Nanobody variants against GDP-mannose mannosyl hydrolase

The nanobody covers a patch of bacterial GDP-mannose mannosyl hydrolase where the end of a helix, several strands and their neighbouring loops come together. This surface mixes nonpolar side chains with polar and charged ones.

Target sequence: MAVVTGVGVIIVNPQGEILLGKRCGRHAPFWSIPGGHLDAGETFEQCAQREIAEETGLLIDAPRFVGVSNNLQTWRAEGKHTVSVCLQVAHPGGQAELKEPDKCAEWRWCSPEHLPEPHFEASRTAIRLWLSGQAYLPNA

Starting nanobody sequence: QLQLVESGGGLVQAGGSMRLSCAASGTIRYYSLGWHRQAPGKQRELVAKIRLSFPFYDDSVKGRFTISRDNTKNTVYLQMNSLKVEDTAVYYCAAAKLADGDFEYWGQGTQVTVSS

Modelled complex:
Amino acid sequence: MAVVTGVGVIIVNPQGEILLGKRCGRHAPFWSIPGGHLDAGETFEQCAQREIAEETGLLIDAPRFVGVSNNLQTWRAEGKHTVSVCLQVAHPGGQAELKEPDKCAEWRWCSPEHLPEPHFEASRTAIRLWLSGQAYLPNA
Amino acid sequence: QLQLVESGGGLVQAGGSMRLSCAASGTIRYYSLGWHRQAPGKQRELVAKIRLSFPFYDDSVKGRFTISRDNTKNTVYLQMNSLKVEDTAVYYCAAAKLADGDFEYWGQGTQVTVSS
């Protein structure tokens, strides 16, 4: 049973909206920021670039650190323990594509103040860190 | 492009209050706004910033200072209460595109002097 490092990416358009994906399959209909697991040997930025390209086709550049979350709610609910490194980046232009339609049903630009529900805890925490400017929020 | 002009600085006694204003030359709707200060011989430091409706404060001013914005007037404010001599500095208004996060646009600054 291993703790896995994930990278989540807050992609922000000029209107201040963020890109959110609606999950297909096992986790439908949960919403989250795009991202995935860190592969051995990757930097966080490399992971972000790879996952975003794989999922959306977008080519992001120079994502910046936001913060980290220790995702204990998912551990308690599902027995999966992740630590997420959260990054932000400007939308590079273009439309997000459904490159992995078996995993994601929809990409939507959403106000970070009015998240669609239901929403993954790790994603909600990343957005809270981004909005507040805090690098970490201790678990309750 | 975006120009920022601070006002409202001056001399105030310790324990007093002061409100700084920052007028922008265009819409601030899509920006994070911030106030920084620089005391003589020291590096410029972030005092407060506001992203959308969410403020952040340096610990040295938390509970005493309030940042706010009025998007219809393209103006950012810093309400400073319970002022201390240590708050004496030049205060700068700054803006960062929400998409970037780095403060790119800066005002010329306004002096705040807190006397004992």

Every structure and every binding verdict here comes from computation, and none is measured. Numbering is sequential along each chain and follows no antibody scheme.

In the starting model, binder Y30 in CDR1 rests against target Q15. In CDR2, binder R51 lies against target W130 and L131 and hydrogen-bonds to the W130 backbone, while binder L52, S53 and F54 gather around target E113. In CDR3, binder L98 meets target G16, binder A99 touches target V12 and A90, and binder D100 and D102 engage target R64. This nanobody is the first working design, and each mutant is built from and compared with the working design of the moment.

Following F54D and P55Q in CDR2, the complex shows impaired predicted binding. Binder F54 lies against target E113 and L131, while P55 only grazes target S132. The mutant cannot be placed reliably, so its contacts are unknown. An aspartate near target E113 may be repelled, and losing proline may loosen the loop, but the two effects cannot be separated.

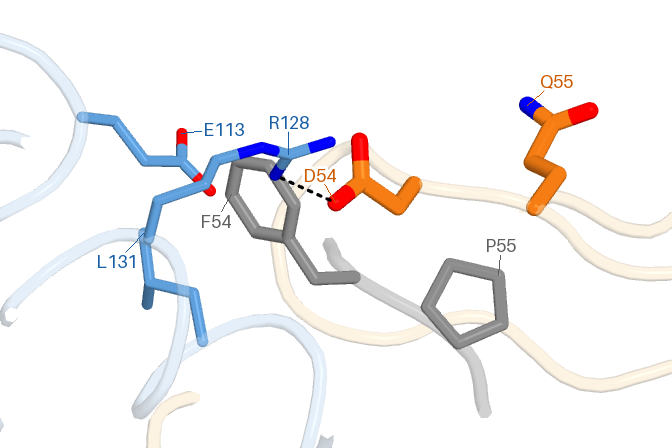
F54D and P55Q beside target E113, R128 and L131, with old side chains gray, new ones orange and target residues blue. Dashes in these pictures mark polar contacts in a single prediction; a bond that most other predictions lack is treated as absent in the text.

The mutant with L33M in CDR1 and A96S in CDR3 underperforms the working design in predicted binding. Neither original residue holds a steady contact with the target, and the mutant has no dependable bound arrangement. The contacts do not explain this result.

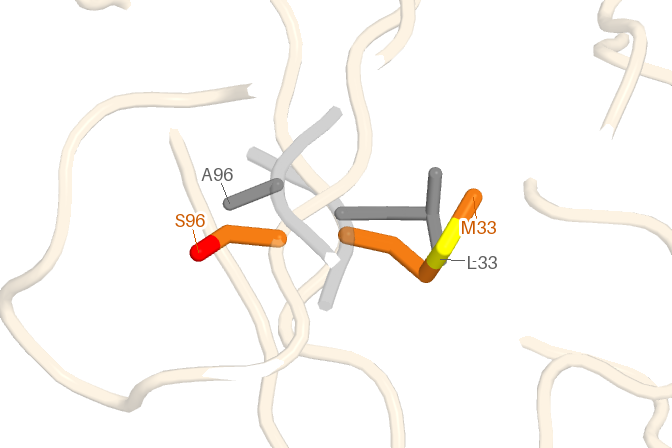
L33M and A96S, with no target residue close enough to be drawn.

For L52S in CDR2 with D102S in CDR3, the computed verdict is detrimental. Binder L52 sits against target P112, E113 and L131, and binder D102 forms a salt bridge with target R64. The mutant's placement is uncertain, but serine offers neither leucine's nonpolar bulk nor aspartate's charge, so either loss could matter.

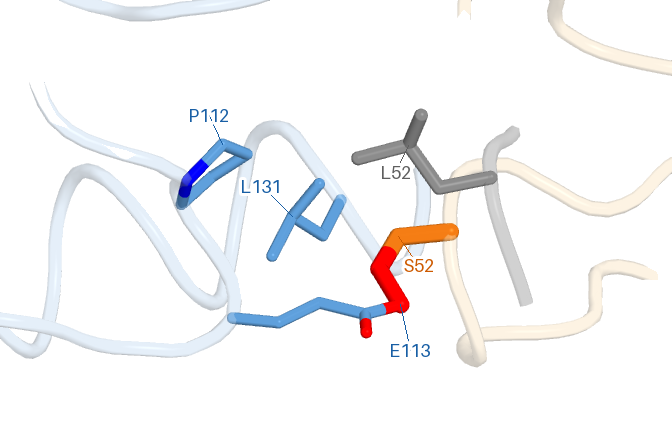
L52S beside target P112, E113 and L131.

With Y30S in CDR1 and R51V in CDR2, the binder's modelled hold on the target is weaker. The changes remove the ring lying on target Q15 and the arginine that reaches the backbone of target W130. No trustworthy pose emerges, though a valine side chain could not supply that hydrogen bond in any pose.

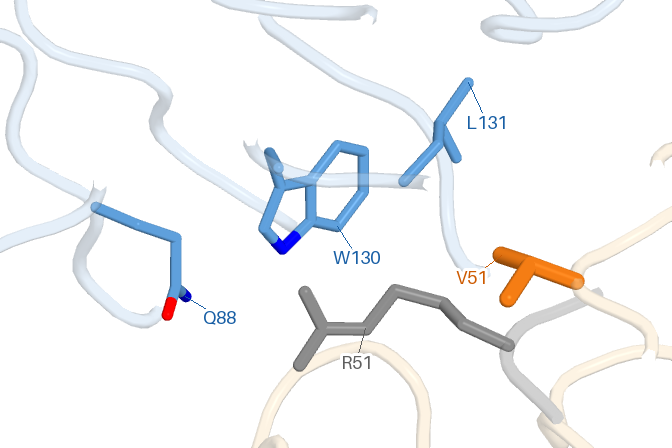
R51V beside target Q88, W130 and L131.

The CDR2 mutant with R51W and F54V loses predicted affinity. The original residues both touch target L131, with binder R51 also bonding to target W130, and the new contacts cannot be assigned. Tryptophan may fail to reproduce arginine's bonding geometry, and valine may cover too little surface. The starting nanobody remains the working design.

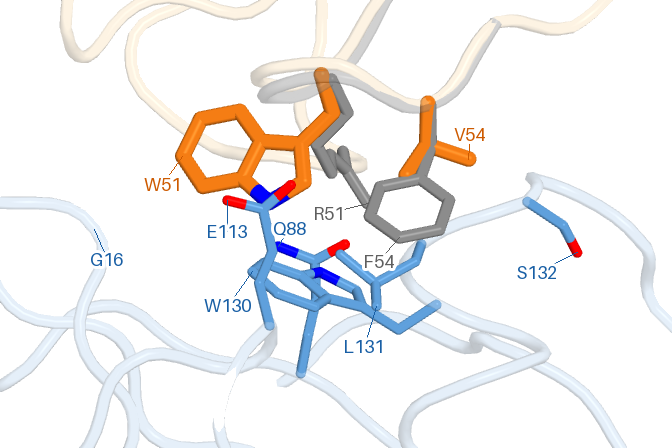
R51W and F54V laid onto the earlier design's pose, with target G16, Q88, E113, W130, L131 and S132.

Following Y30H in CDR1 and G101A in CDR3, the complex shows greatly improved predicted binding. Binder H30 keeps the contact with target Q15 and adds a hydrogen bond to its backbone. Where binder G101 only brushes target R64 and Q88, alanine settles against R64. Binder F54 also picks up target R128. The new bond, the added methyl group or a stiffer CDR3 could each contribute, and both changes enter the working design.

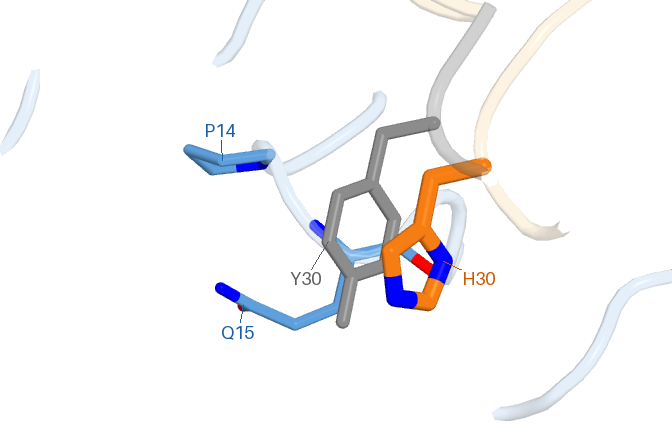
Y30H beside target P14 and Q15.

The mutant with L52F in CDR2 and A101T in CDR3 far outperforms the working design in predicted binding. Binder F52 retains leucine's contacts with target P112, E113 and L131 and extends to G16 and W130, suggesting that the ring fills this site more completely. Binder T101 stays against target R64, adds a hydrogen bond to it and reaches target Q88. Binder F54 lets go of target R128. Both changes are carried forward, their separate shares unknown.

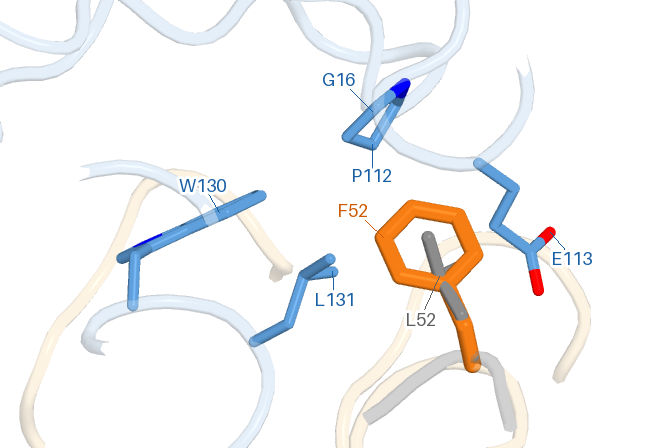
L52F among target G16, P112, E113, W130 and L131.

For R51Y in CDR2 with D102M in CDR3, the computed verdict is strongly detrimental. The changes replace the arginine bonded to the backbone of target W130 and the aspartate paired with target R64, and the model finds no reliable placement. Methionine cannot form a salt bridge, and tyrosine may not reach the same backbone site, so two polar anchors may be lost together.

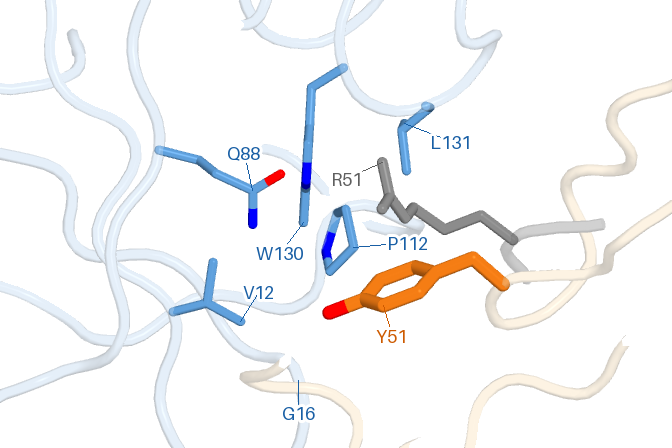
R51Y beside target V12, G16, Q88, P112, W130 and L131.

With F54Y in CDR2 and L98I in CDR3, the binder's modelled hold on the target is stronger. The partners stay the same: binder Y54 lies on target L131 and binder I98 on target G16. An added hydroxyl or different branching may refine the fit, but the contacts do not show why the pair helps. Both changes join the working design.

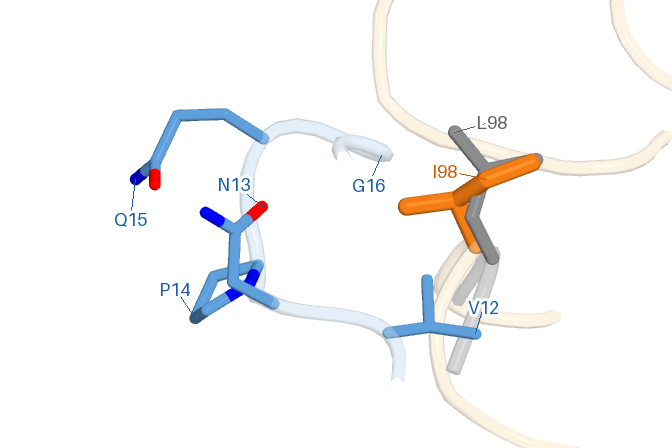
L98I beside target V12, N13, P14, Q15 and G16.

The CDR2 mutant with R51W and S53L loses much of its predicted affinity. In the working design, binder R51 bonds to and rests on target W130, whereas binder S53 now only skims target E113. The mutant has no credible pose. Every mutant replacing R51 fares worse, which points to a need for arginine, although each also carries a second change.

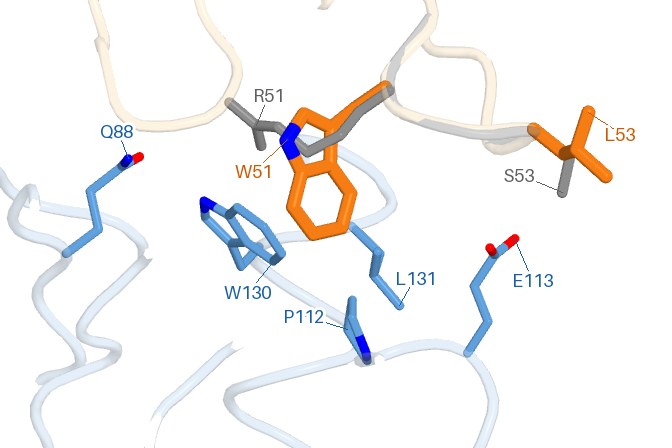
R51W and S53L laid onto the earlier design's pose, with target Q88, P112, E113, W130 and L131.

Following H30N in CDR1 and I98Y in CDR3, the complex shows severely impaired predicted binding. Binder N30 still touches target Q15, and binder Y98 still meets target G16. Elsewhere, binder R51 gains contact with target L131, but binder D102 loses its salt bridge to target R64. Perhaps the bulky tyrosine displaces CDR3, though the asparagine may share the blame. Neither change is kept.

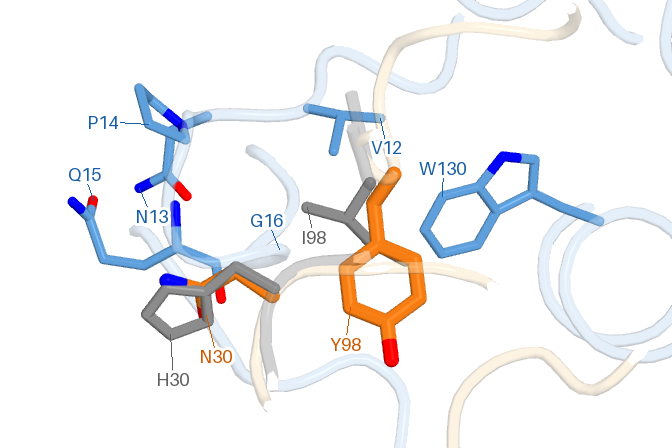
I98Y and H30N beside target V12, N13, P14, Q15, G16 and W130.

The mutant with Y54F in CDR2 and T101N in CDR3 underperforms the working design in predicted binding. Binder F54 touches target E113 as well as L131. Binder N101 stays against target R64, but the hydrogen bond moves to target Q88, which also gains one from the backbone of binder A99. The bond to R64 may be the more useful, or the tyrosine hydroxyl may matter. The working design keeps Y54 and T101.

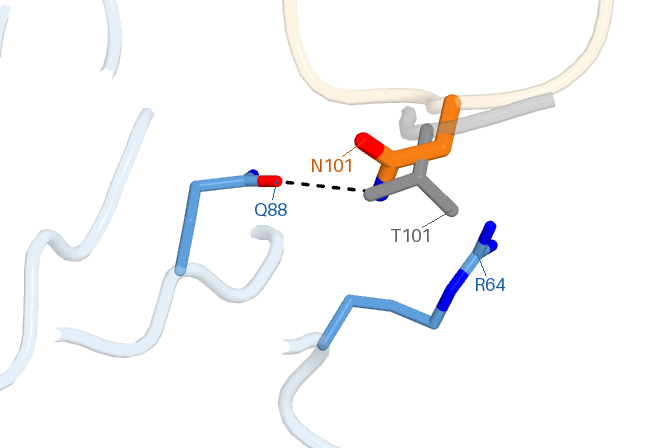
T101N beside target R64 and Q88.

For F52A with F56N, both in CDR2, the computed verdict is strongly detrimental. Binder A52 retains only target E113, giving up G16, P112, W130 and L131. Binder N56 trades the ring's contact with target G133 and Q134 for a hydrogen bond to the backbone of target S132. Binder R51 gains target L131, and binder S53 and Y54 engage target E113, but these additions apparently cannot replace the lost aromatic packing.

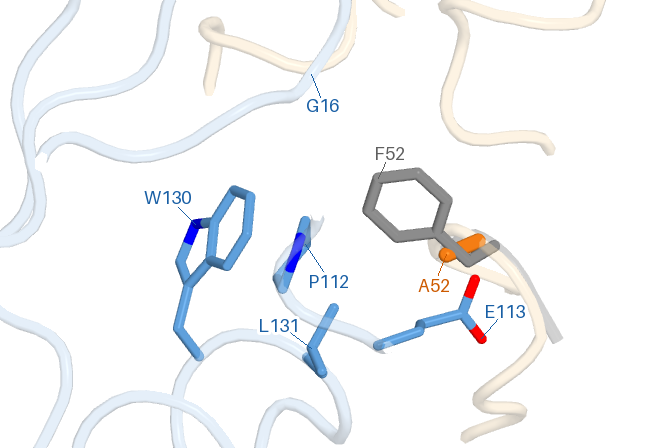
F52A among target G16, P112, E113, W130 and L131.

With K49Q in CDR2 and D102Q in CDR3, the binder's modelled hold on the target is much weaker. Binder K49 has only a glancing contact with target G133, and neither glutamine touches the target steadily. Target R64 loses both the salt bridge from binder D102 and the hydrogen bond from binder T101, while binder Y54 gains target E113. Removing the negative charge plausibly unsettles this part of CDR3.

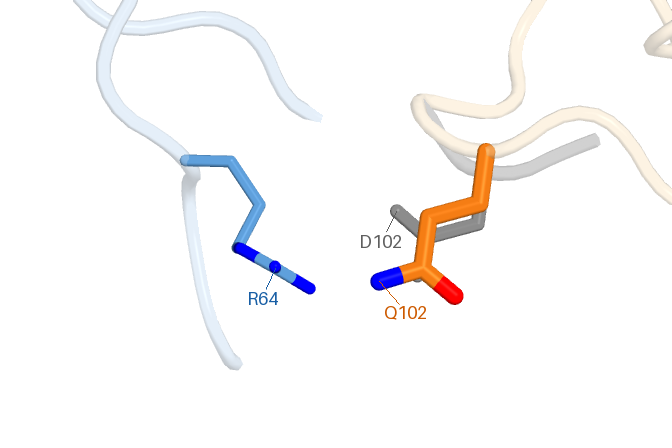
D102Q beside target R64.

The mutant with K49Q and D102E loses predicted affinity. Binder Q49 again makes no steady contact, but binder E102 preserves the salt bridge with target R64. The setback is smaller than with Q102, and those two mutants differ only here, which supports a role for the charge. The remaining loss could come from glutamate's extra length or from K49Q, and neither is kept.

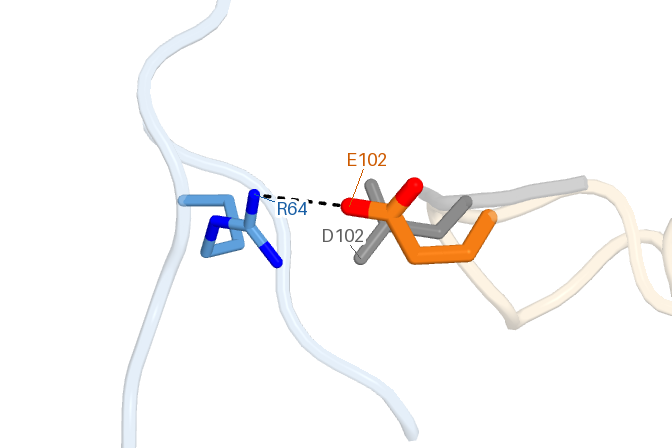
D102E beside target R64.

The best design of the series carries Y30H, L52F, F54Y, L98I and G101T relative to the start. Its predicted binding is far better than the starting nanobody's, and its interface is modelled with confidence.

Final sequence: QLQLVESGGGLVQAGGSMRLSCAASGTIRHYSLGWHRQAPGKQRELVAKIRFSYPFYDDSVKGRFTISRDNTKNTVYLQMNSLKVEDTAVYYCAAAKIADTDFEYWGQGTQVTVSS

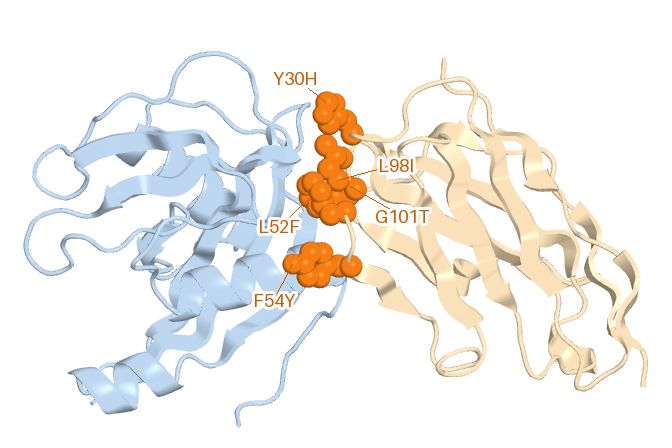
The whole final complex, with the target pale blue, the binder pale orange and side chains that differ from the start as orange spheres.

The predictions favor aromatic packing in CDR2 beside a polar anchor. Binder position 52 suits a phenylalanine spanning target G16, P112, E113, W130 and L131, supported by binder Y54 on target L131 and binder F56 on target G133 and Q134. Binder R51 supplies the hydrogen bond to the backbone of target W130.

In CDR3, they favor engaging target R64 with both a small hydrogen-bonding side chain, T101, and a short acidic one, D102. Compact nonpolar residues at binder positions 98 and 99 cover target G16, V12 and A90, and in CDR1 a histidine at position 30 rests on target Q15.

The predictions disfavor mutants that replace binder R51, shrink position 52, strip the rings from 54 or 56, put tyrosine at 98 or neutralize 102. Because the changes come in pairs, most of these preferences are inferences, with the negative charge facing target R64 the most directly supported.